Researcher: The target is an S1 motif domain-containing protein from a marine sediment metagenome.

Target sequence: MNKIIWTEKELEEVMKDTMVREFPPLGHVTAATRSETEATEISLVKGTITNVIVYLPPGVRDLVWVSVSLNDSSLLRAVGGDNQYHSVLAADNIKNGDIVKVLVKNYDAEFSHTVGVRVDVKESA

Starting nanobody, numbered sequentially along the chain: QVQLQESGGGLVQAGGSLRLSCVASGRTEGLYTSVWFRQAPGKERKFVAAIRGDRISYAESVKGRFTISRDNAKNTVHLQMNSLKPEDTAVYYCHSTHKYTHKQYWGKGTQVTVSS

The two are predicted to dock like this:
Amino acid sequence: MNKIIWTEKELEEVMKDTMVREFPPLGHVTAATRSETEATEISLVKGTITNVIVYLPPGVRDLVWVSVSLNDSSLLRAVGGDNQYHSVLAADNIKNGDIVKVLVKNYDAEFSHTVGVRVDVKESA
Amino acid sequence: QVQLQESGGGLVQAGGSLRLSCVASGRTEGLYTSVWFRQAPGKERKFVAAIRGDRISYAESVKGRFTISRDNAKNTVHLQMNSLKPEDTAVYYCHSTHKYTHKQYWGKGTQVTVSS
């Protein structure tokens, strides 16, 4: 778990400055109450994944868990927390047509929750 | 809630051309990334071409021969396939992803057969 905690504004600025190259903006994934929500995006680039970033906003209270995978291989195992930022360095290769999948499990019976997700790619020549 | 329908497949001789179309209907607001995949019998589905905003990507095996384009007014994505080879024989699938919900939508596919 990354020990650095950013405010929502600081996270938005980091996400604006990232050099995400052709990877879809998973950005925000909303999971309904008592649900498992799967969000997928297709890579339009070939390169190396450098970072996987998940933001769990205030109010989710350990009821929301996020996993990120590339073609069914784990990039970030189920992470949770409240008002927490997870950033994991990676070195996985990615190519056009590869599938990045985000699974959001929301155990909250009363509220839907939205998490932030970003996958950074250094595009190869 | 979103339906994708491919058309334009068929039988063509090597060296010929076909133009595939994928029409999106239903709640199409927010569709963002559109992709063509193809799948030959007994093989894994493979990436062909994609368009997302102004960004276009092609598989190496089709670069220079295929052109993807989008007509936003008609919610239609096209794949112009020129200089077709027998190796291009496959079922071609249209795929779209919603920008905000990240839901995926698939068409039923259209058969392309290239004879030698």
């Amino acid at each position: 778990m990354n020990k650095i905690i950013w405010t929502e504004k600081e996270l938005e600025e980091v996400m604006k400055d990232t050099m995400v190259r052709e990877f879809p903006p998973l950005g925000h994934v909303t999971a309904a109450t008592r649900s498992e929500t799967e969000a997928t995006e297709i890579s339009l680039v070939k390169g190396t994944i450098t970072n996987v970033i998940v933001y769990l906003p205030p109010g989710v209270r350990d009821l929301v868990w996020v996993s990120v995978s590339l073609n069914d291989s784990s990039l970030l195992r189920a992470v949770g927390g409240d008002n927490q930022y997870h950033s994991v360095l990676a070195a996985d290769n990615i190519k056009n047509g590869d599938i990045v999948k985000v699974l959001v499990k929301n155990y909250d019976a009363e509220f839907s929750h939205t998490v932030g997700v970003r996958v950074d790619v250094k595009e190869s020549a | 809630q979103v339906q994708l329908q491919e058309s334009g497949g068929g039988l063509v001789q090597a060296g010929g051309s076909l133009r595939l179309s994928c029409v999106a209907s239903g709640r199409t607001e927010g569709l963002y990334t559109s992709v063509w995949f193809r799948q030959a019998p007994g093989k894994e589905r493979k990436f062909v071409a994609a368009i997302r905003g102004d960004r276009i990507s092609y598989a190496e095996s089709v670069k220079g021969r295929f052109t993807i384009s989008r007509d936003n007014a008609k919610n239609t994505v096209h794949l112009q396939m020129n200089s077709l080879k027998p190796e291009d024989t496959a079922v071609y699938y249209c795929h779209s992803t919603h920008k905000y919900t990240h839901k995926q939508y698939w068409g039923k596919g259209t058969q392309v057969t290239v004879s030698s």

Modeller: All structures and outcomes here come from comparing computed predictions, not from measurements.

Researcher: What does Y32R, in the binder's CDR1, do?

Modeller: It underperforms the starting design in silico. An aromatic ring gives way to a flexible, positively charged side chain, but neither design is placed reliably on the target, so contacts cannot explain the result.

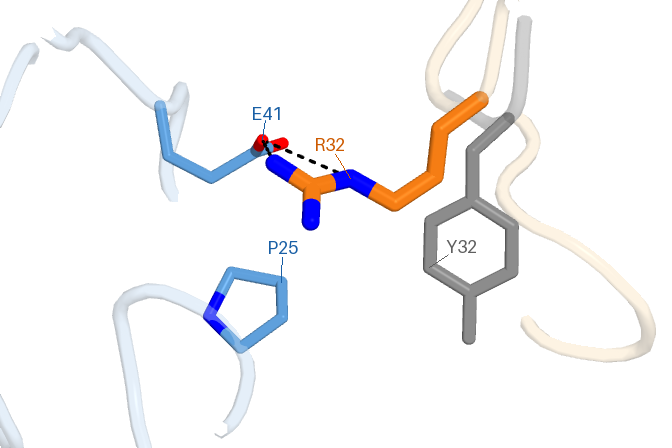
Binder change Y32R with target P25 and E41, showing the old side chain in gray, the new in orange and target residues in blue. Each close-up shows one of several predicted models, with close polar atoms joined by dashes; the text goes by what most predictions agree on, which may be fewer bonds.

Researcher: And T97R with Q104S, both in CDR3?

Modeller: The pair is computed to be unfavorable. One change adds length and positive charge, while the other shortens a polar side chain. The binding mode remains uncertain, and their effects cannot be separated.

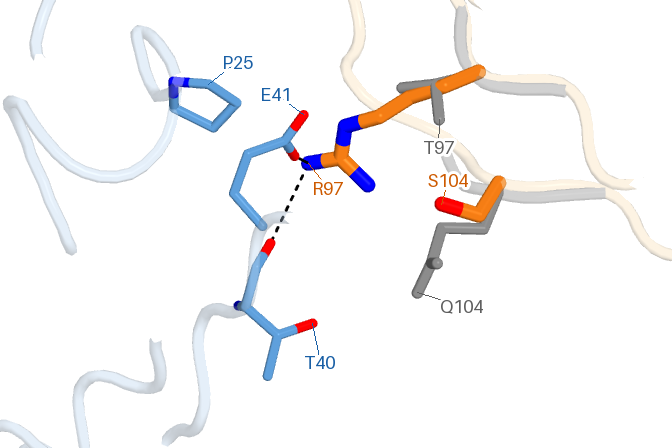
Binder changes T97R and Q104S with target P25, T40 and E41, the old binder laid onto the new pose.

Researcher: What about S57Q in CDR2 together with T97N?

Modeller: This variant is predicted to destabilize the complex. Both changes replace a small hydroxyl side chain with a larger amide. There is no trustworthy geometry to interpret, and either could be responsible.

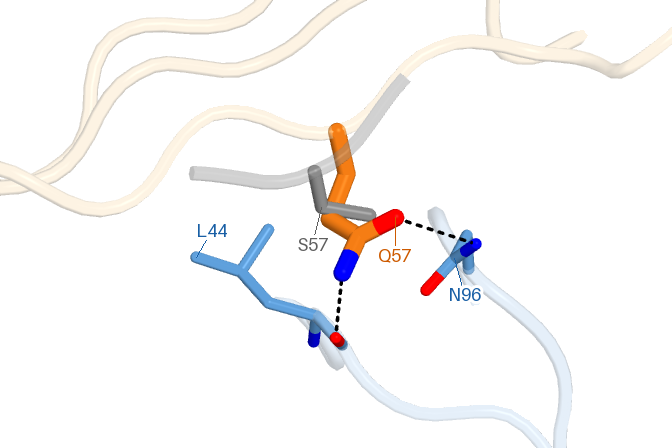
Binder change S57Q with target L44 and N96.

Researcher: How does T33I in CDR1 fare?

Modeller: It underperforms in silico. Isoleucine keeps threonine's branching but lacks its hydroxyl. Losing a hydrogen-bonding group may matter, though that is an inference from chemistry alone, since the docking is unresolved.

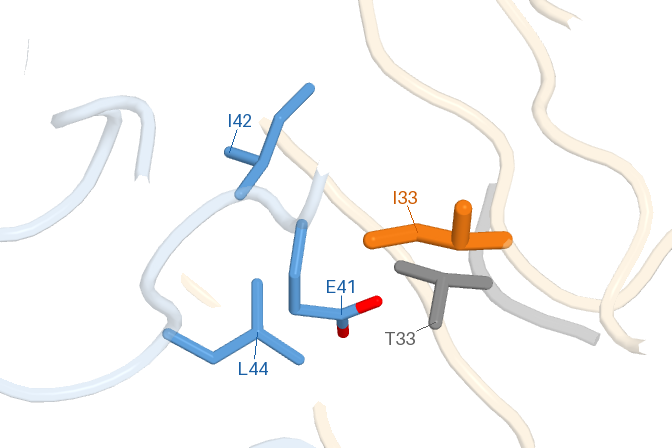
Binder change T33I with target E41, I42 and L44.

Researcher: What happens with R52K in CDR2?

Modeller: The change is computed to be unfavorable. Lysine keeps the positive charge but loses arginine's flat guanidinium group, which suggests that charge alone is insufficient. The models are too uncertain to identify a partner.

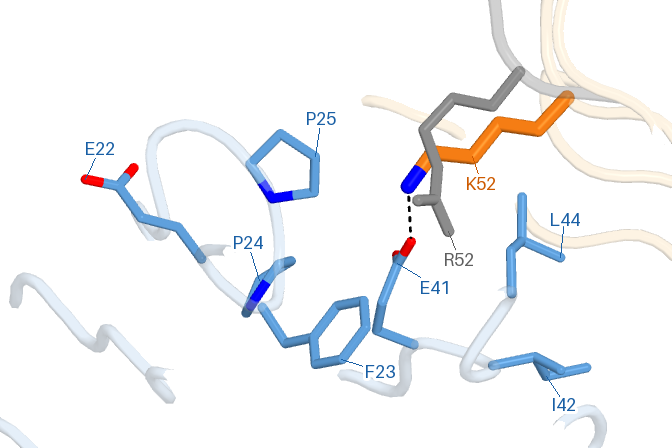
Binder change R52K with target residues including P24, E41, I42 and L44.

Researcher: And R52L at the same position?

Modeller: Leucine is also predicted to destabilize the complex, again without a dependable pose. Neither a charged nor a hydrophobic substitute matches arginine, so its particular shape and hydrogen bonding may be useful.

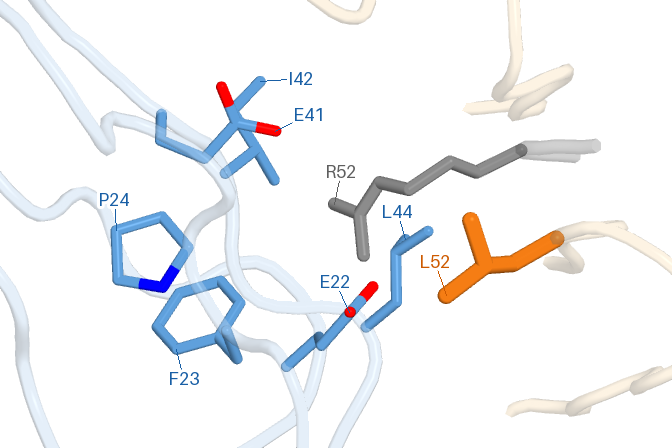
Binder change R52L with target residues including P24, E41, I42 and L44.

Researcher: What does H102Q in CDR3 give?

Modeller: It underperforms in silico, so the starting design remains the baseline. Glutamine can form hydrogen bonds but lacks histidine's ring. With the binder's placement unsettled, no specific contact accounts for the loss.

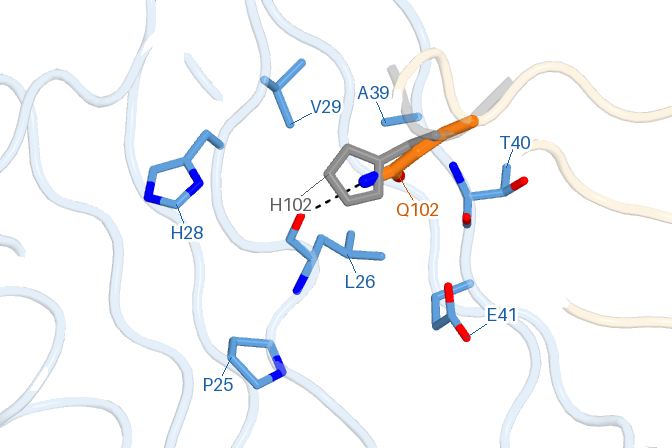
Binder change H102Q with target residues including P25, L26, A39, T40 and E41.

Researcher: How about R55E in CDR2?

Modeller: It is predicted to stabilize the complex and becomes the baseline. The binder now adopts a well-defined pose, with its E55 resting against target L44. The change shortens the side chain and reverses its charge, and glutamate's methylene groups can lie against leucine. That contact does not explain why a negative charge would help, however.

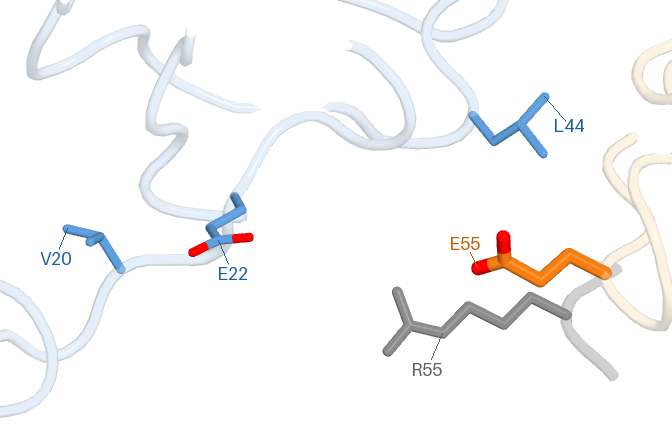
Binder change R55E with target V20, E22 and L44.

Researcher: With E55 in place, what does V35S in CDR1 do?

Modeller: It outperforms the baseline in silico by a wide margin and is carried forward. Binder V35 sits against target I42, whereas the smaller serine only grazes it. Meanwhile, binder Y32 and T97 come into contact with target E41, and T97 hydrogen-bonds to it. Removing bulk plausibly lets the loops settle around that glutamate.

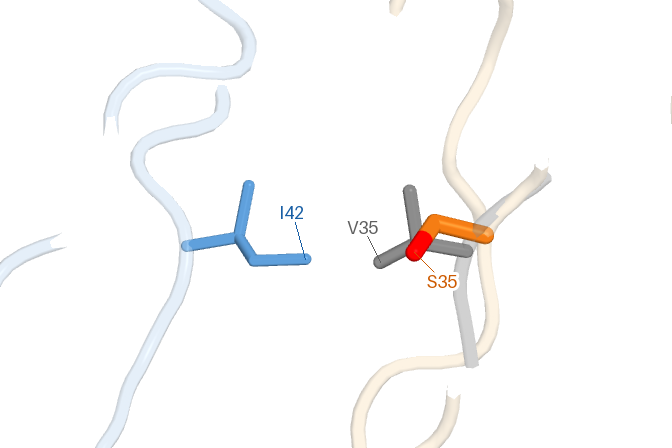
Binder change V35S with target I42.

Researcher: What about Q104P in CDR3?

Modeller: It is computed to be unfavorable and is not kept. Both glutamine and proline lie against target T40. Binder H102 gains hydrogen bonds to the target's P25 backbone and to E41, and also presses against E41. These added contacts do not explain the poorer outcome.

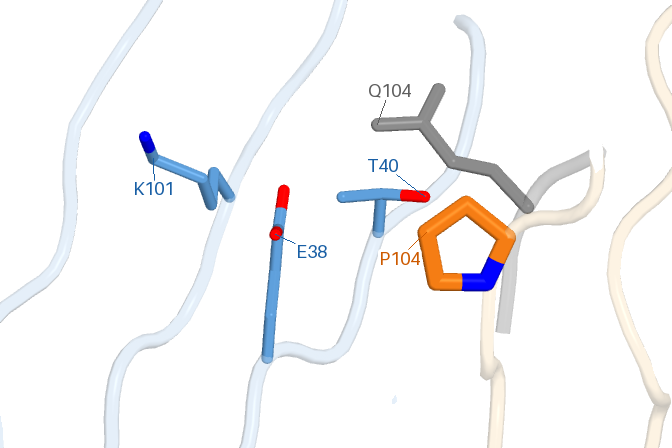
Binder change Q104P with target E38, T40 and K101.

Researcher: And S57I combined with T97R?

Modeller: Together they are predicted to destabilize the complex severely. In the baseline, binder S57 nestles against target L44 and hydrogen-bonds to its backbone and to target N96, while binder T97 bonds to target E41. Both hydroxyls give way to bulkier groups, and the reliable pose disappears. Arginine could in principle pair with glutamate, but it may not fit here. Neither change can be blamed alone.

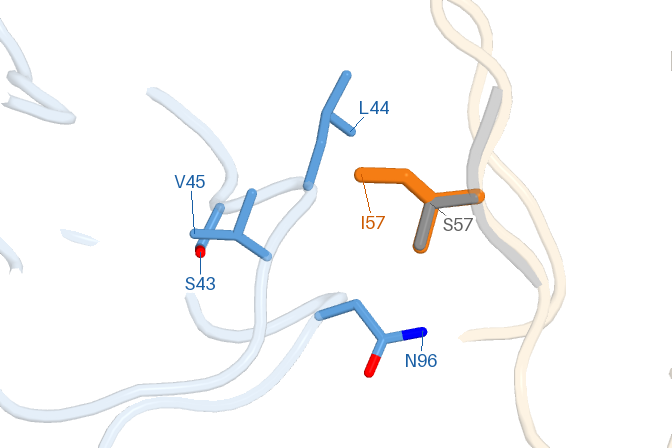
Binder change S57I with target S43, L44, V45 and N96, the variant laid onto the earlier design's pose.

Researcher: What comes of E29P in CDR1 together with Q104P?

Modeller: The pair outperforms the baseline in silico, and both changes are kept. Binder P104 now touches target E38 as well as T40. Binder H102 gains the same contacts as with Q104P alone, while binder S57 loses its bond to the target's L44 backbone.

Binder position 29 has no persistent target contact before or after, yet E29P is all that separates this variant from Q104P alone. Proline restricts the backbone, so it may help indirectly by shaping CDR1. Whether it would help without P104 is unknown.

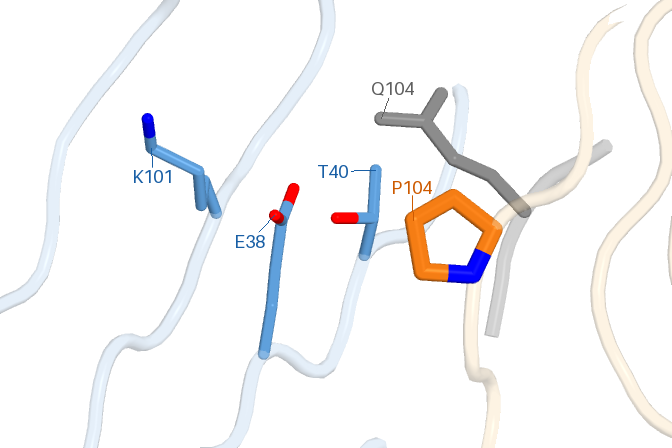
Binder change Q104P with target E38, T40 and K101.

Researcher: How does S57T with T97W fare?

Modeller: It is computed to be strongly unfavorable, and the binder no longer docks convincingly. Threonine preserves a hydroxyl at binder position 57, whereas tryptophan puts a large ring system in place of the hydroxyl side chain that engages target E41. That makes T97W the likelier cause, though this variant cannot establish it.

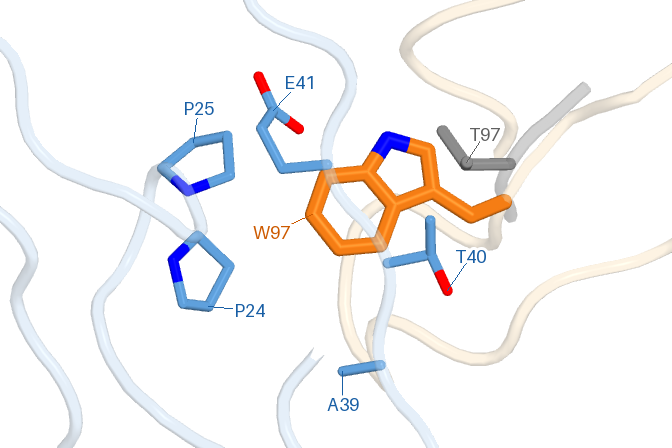
Binder change T97W with target P24, P25, A39, T40 and E41.

Researcher: What about Y58F in CDR2 with P104A?

Modeller: The variant is about level with the baseline in silico and is not adopted. Either ring at binder position 58 only brushes target N96. Binder A104 keeps the contact with target T40 but loses E38, and binder S57 regains its bond to the target's L44 backbone. The changes may each be minor, or they may offset one another.

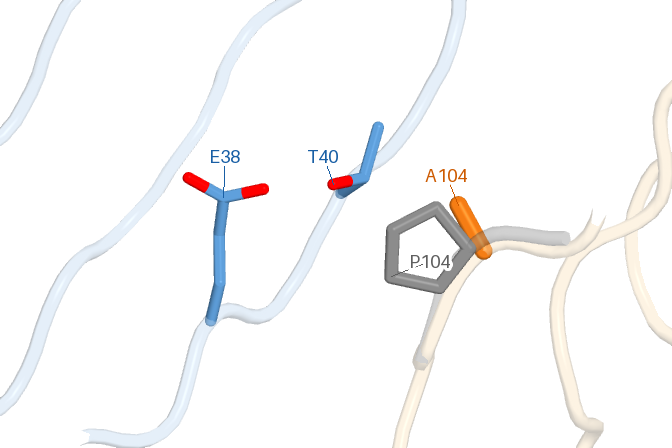
Binder change P104A with target E38 and T40.

Researcher: And S57T by itself?

Modeller: It is computed to be roughly neutral, so the baseline keeps serine. Threonine preserves the contact with target L44 and the hydrogen bond to target N96. It also leans against N96, and the backbone of binder Y58 gains a bond to that residue, without evident benefit. This tolerance points to T97W as the main problem in the earlier pair.

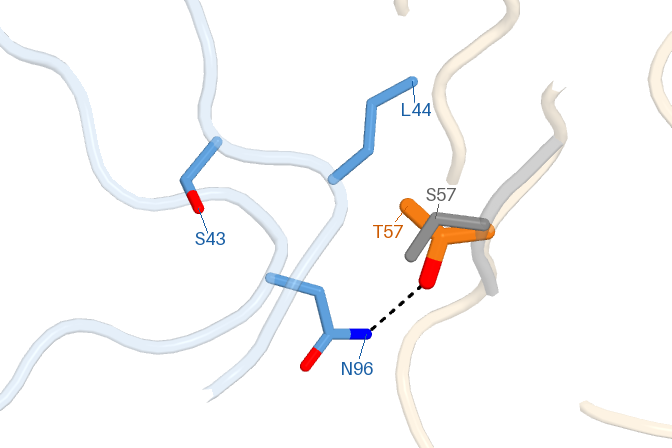
Binder change S57T with target S43, L44 and N96.

Researcher: Which design comes out best overall?

Modeller: The one carrying E29P, V35S, R55E and Q104P. It far outperforms the starting design in silico and has a confidently predicted interface.

Its sequence is: QVQLQESGGGLVQAGGSLRLSCVASGRTPGLYTSSWFRQAPGKERKFVAAIRGDEISYAESVKGRFTISRDNAKNTVHLQMNSLKPEDTAVYYCHSTHKYTHKPYWGKGTQVTVSS

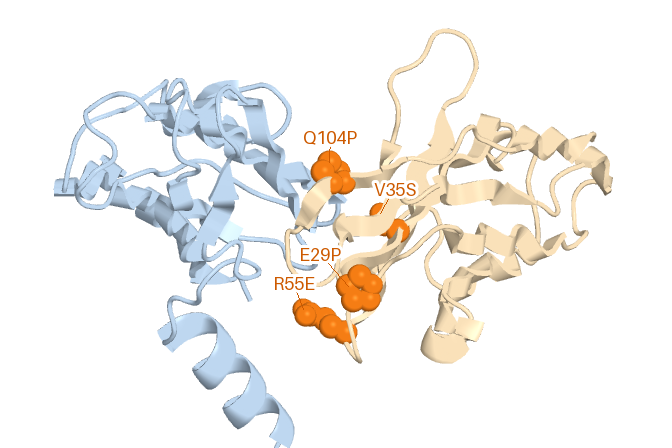
The whole final complex, with the target in pale blue, the binder in pale orange and side chains that differ from the start as orange spheres.

Researcher: What does this target want from a binder?

Modeller: The predictions favor a cluster of polar partners around target E41. Binder R52 forms a salt bridge with it, T33, T97 and H102 hydrogen-bond to it, and Y32 lies alongside. R52 also bonds to the target backbone at I42, and H102 does so at P25 and T40. That argues for arginine at 52, histidine at 102, tyrosine at 32 and threonines at 33 and 97.

Around this cluster, binder F37 covers target I42 and I99, binder H95 meets I42, and binder F47 rests on target N96 and G97, although no variant tests those positions. Beside target L44, the predictions favor glutamate over arginine at binder position 55, and serine or threonine at 57 to reach target N96. They also prefer serine to valine at binder position 35. Proline at 104, against target E38 and T40, is favored together with P29 but not alone.

They argue against replacing the partners of target E41, and particularly against bulk at binder position 97, with the caveat that every change there comes paired with another.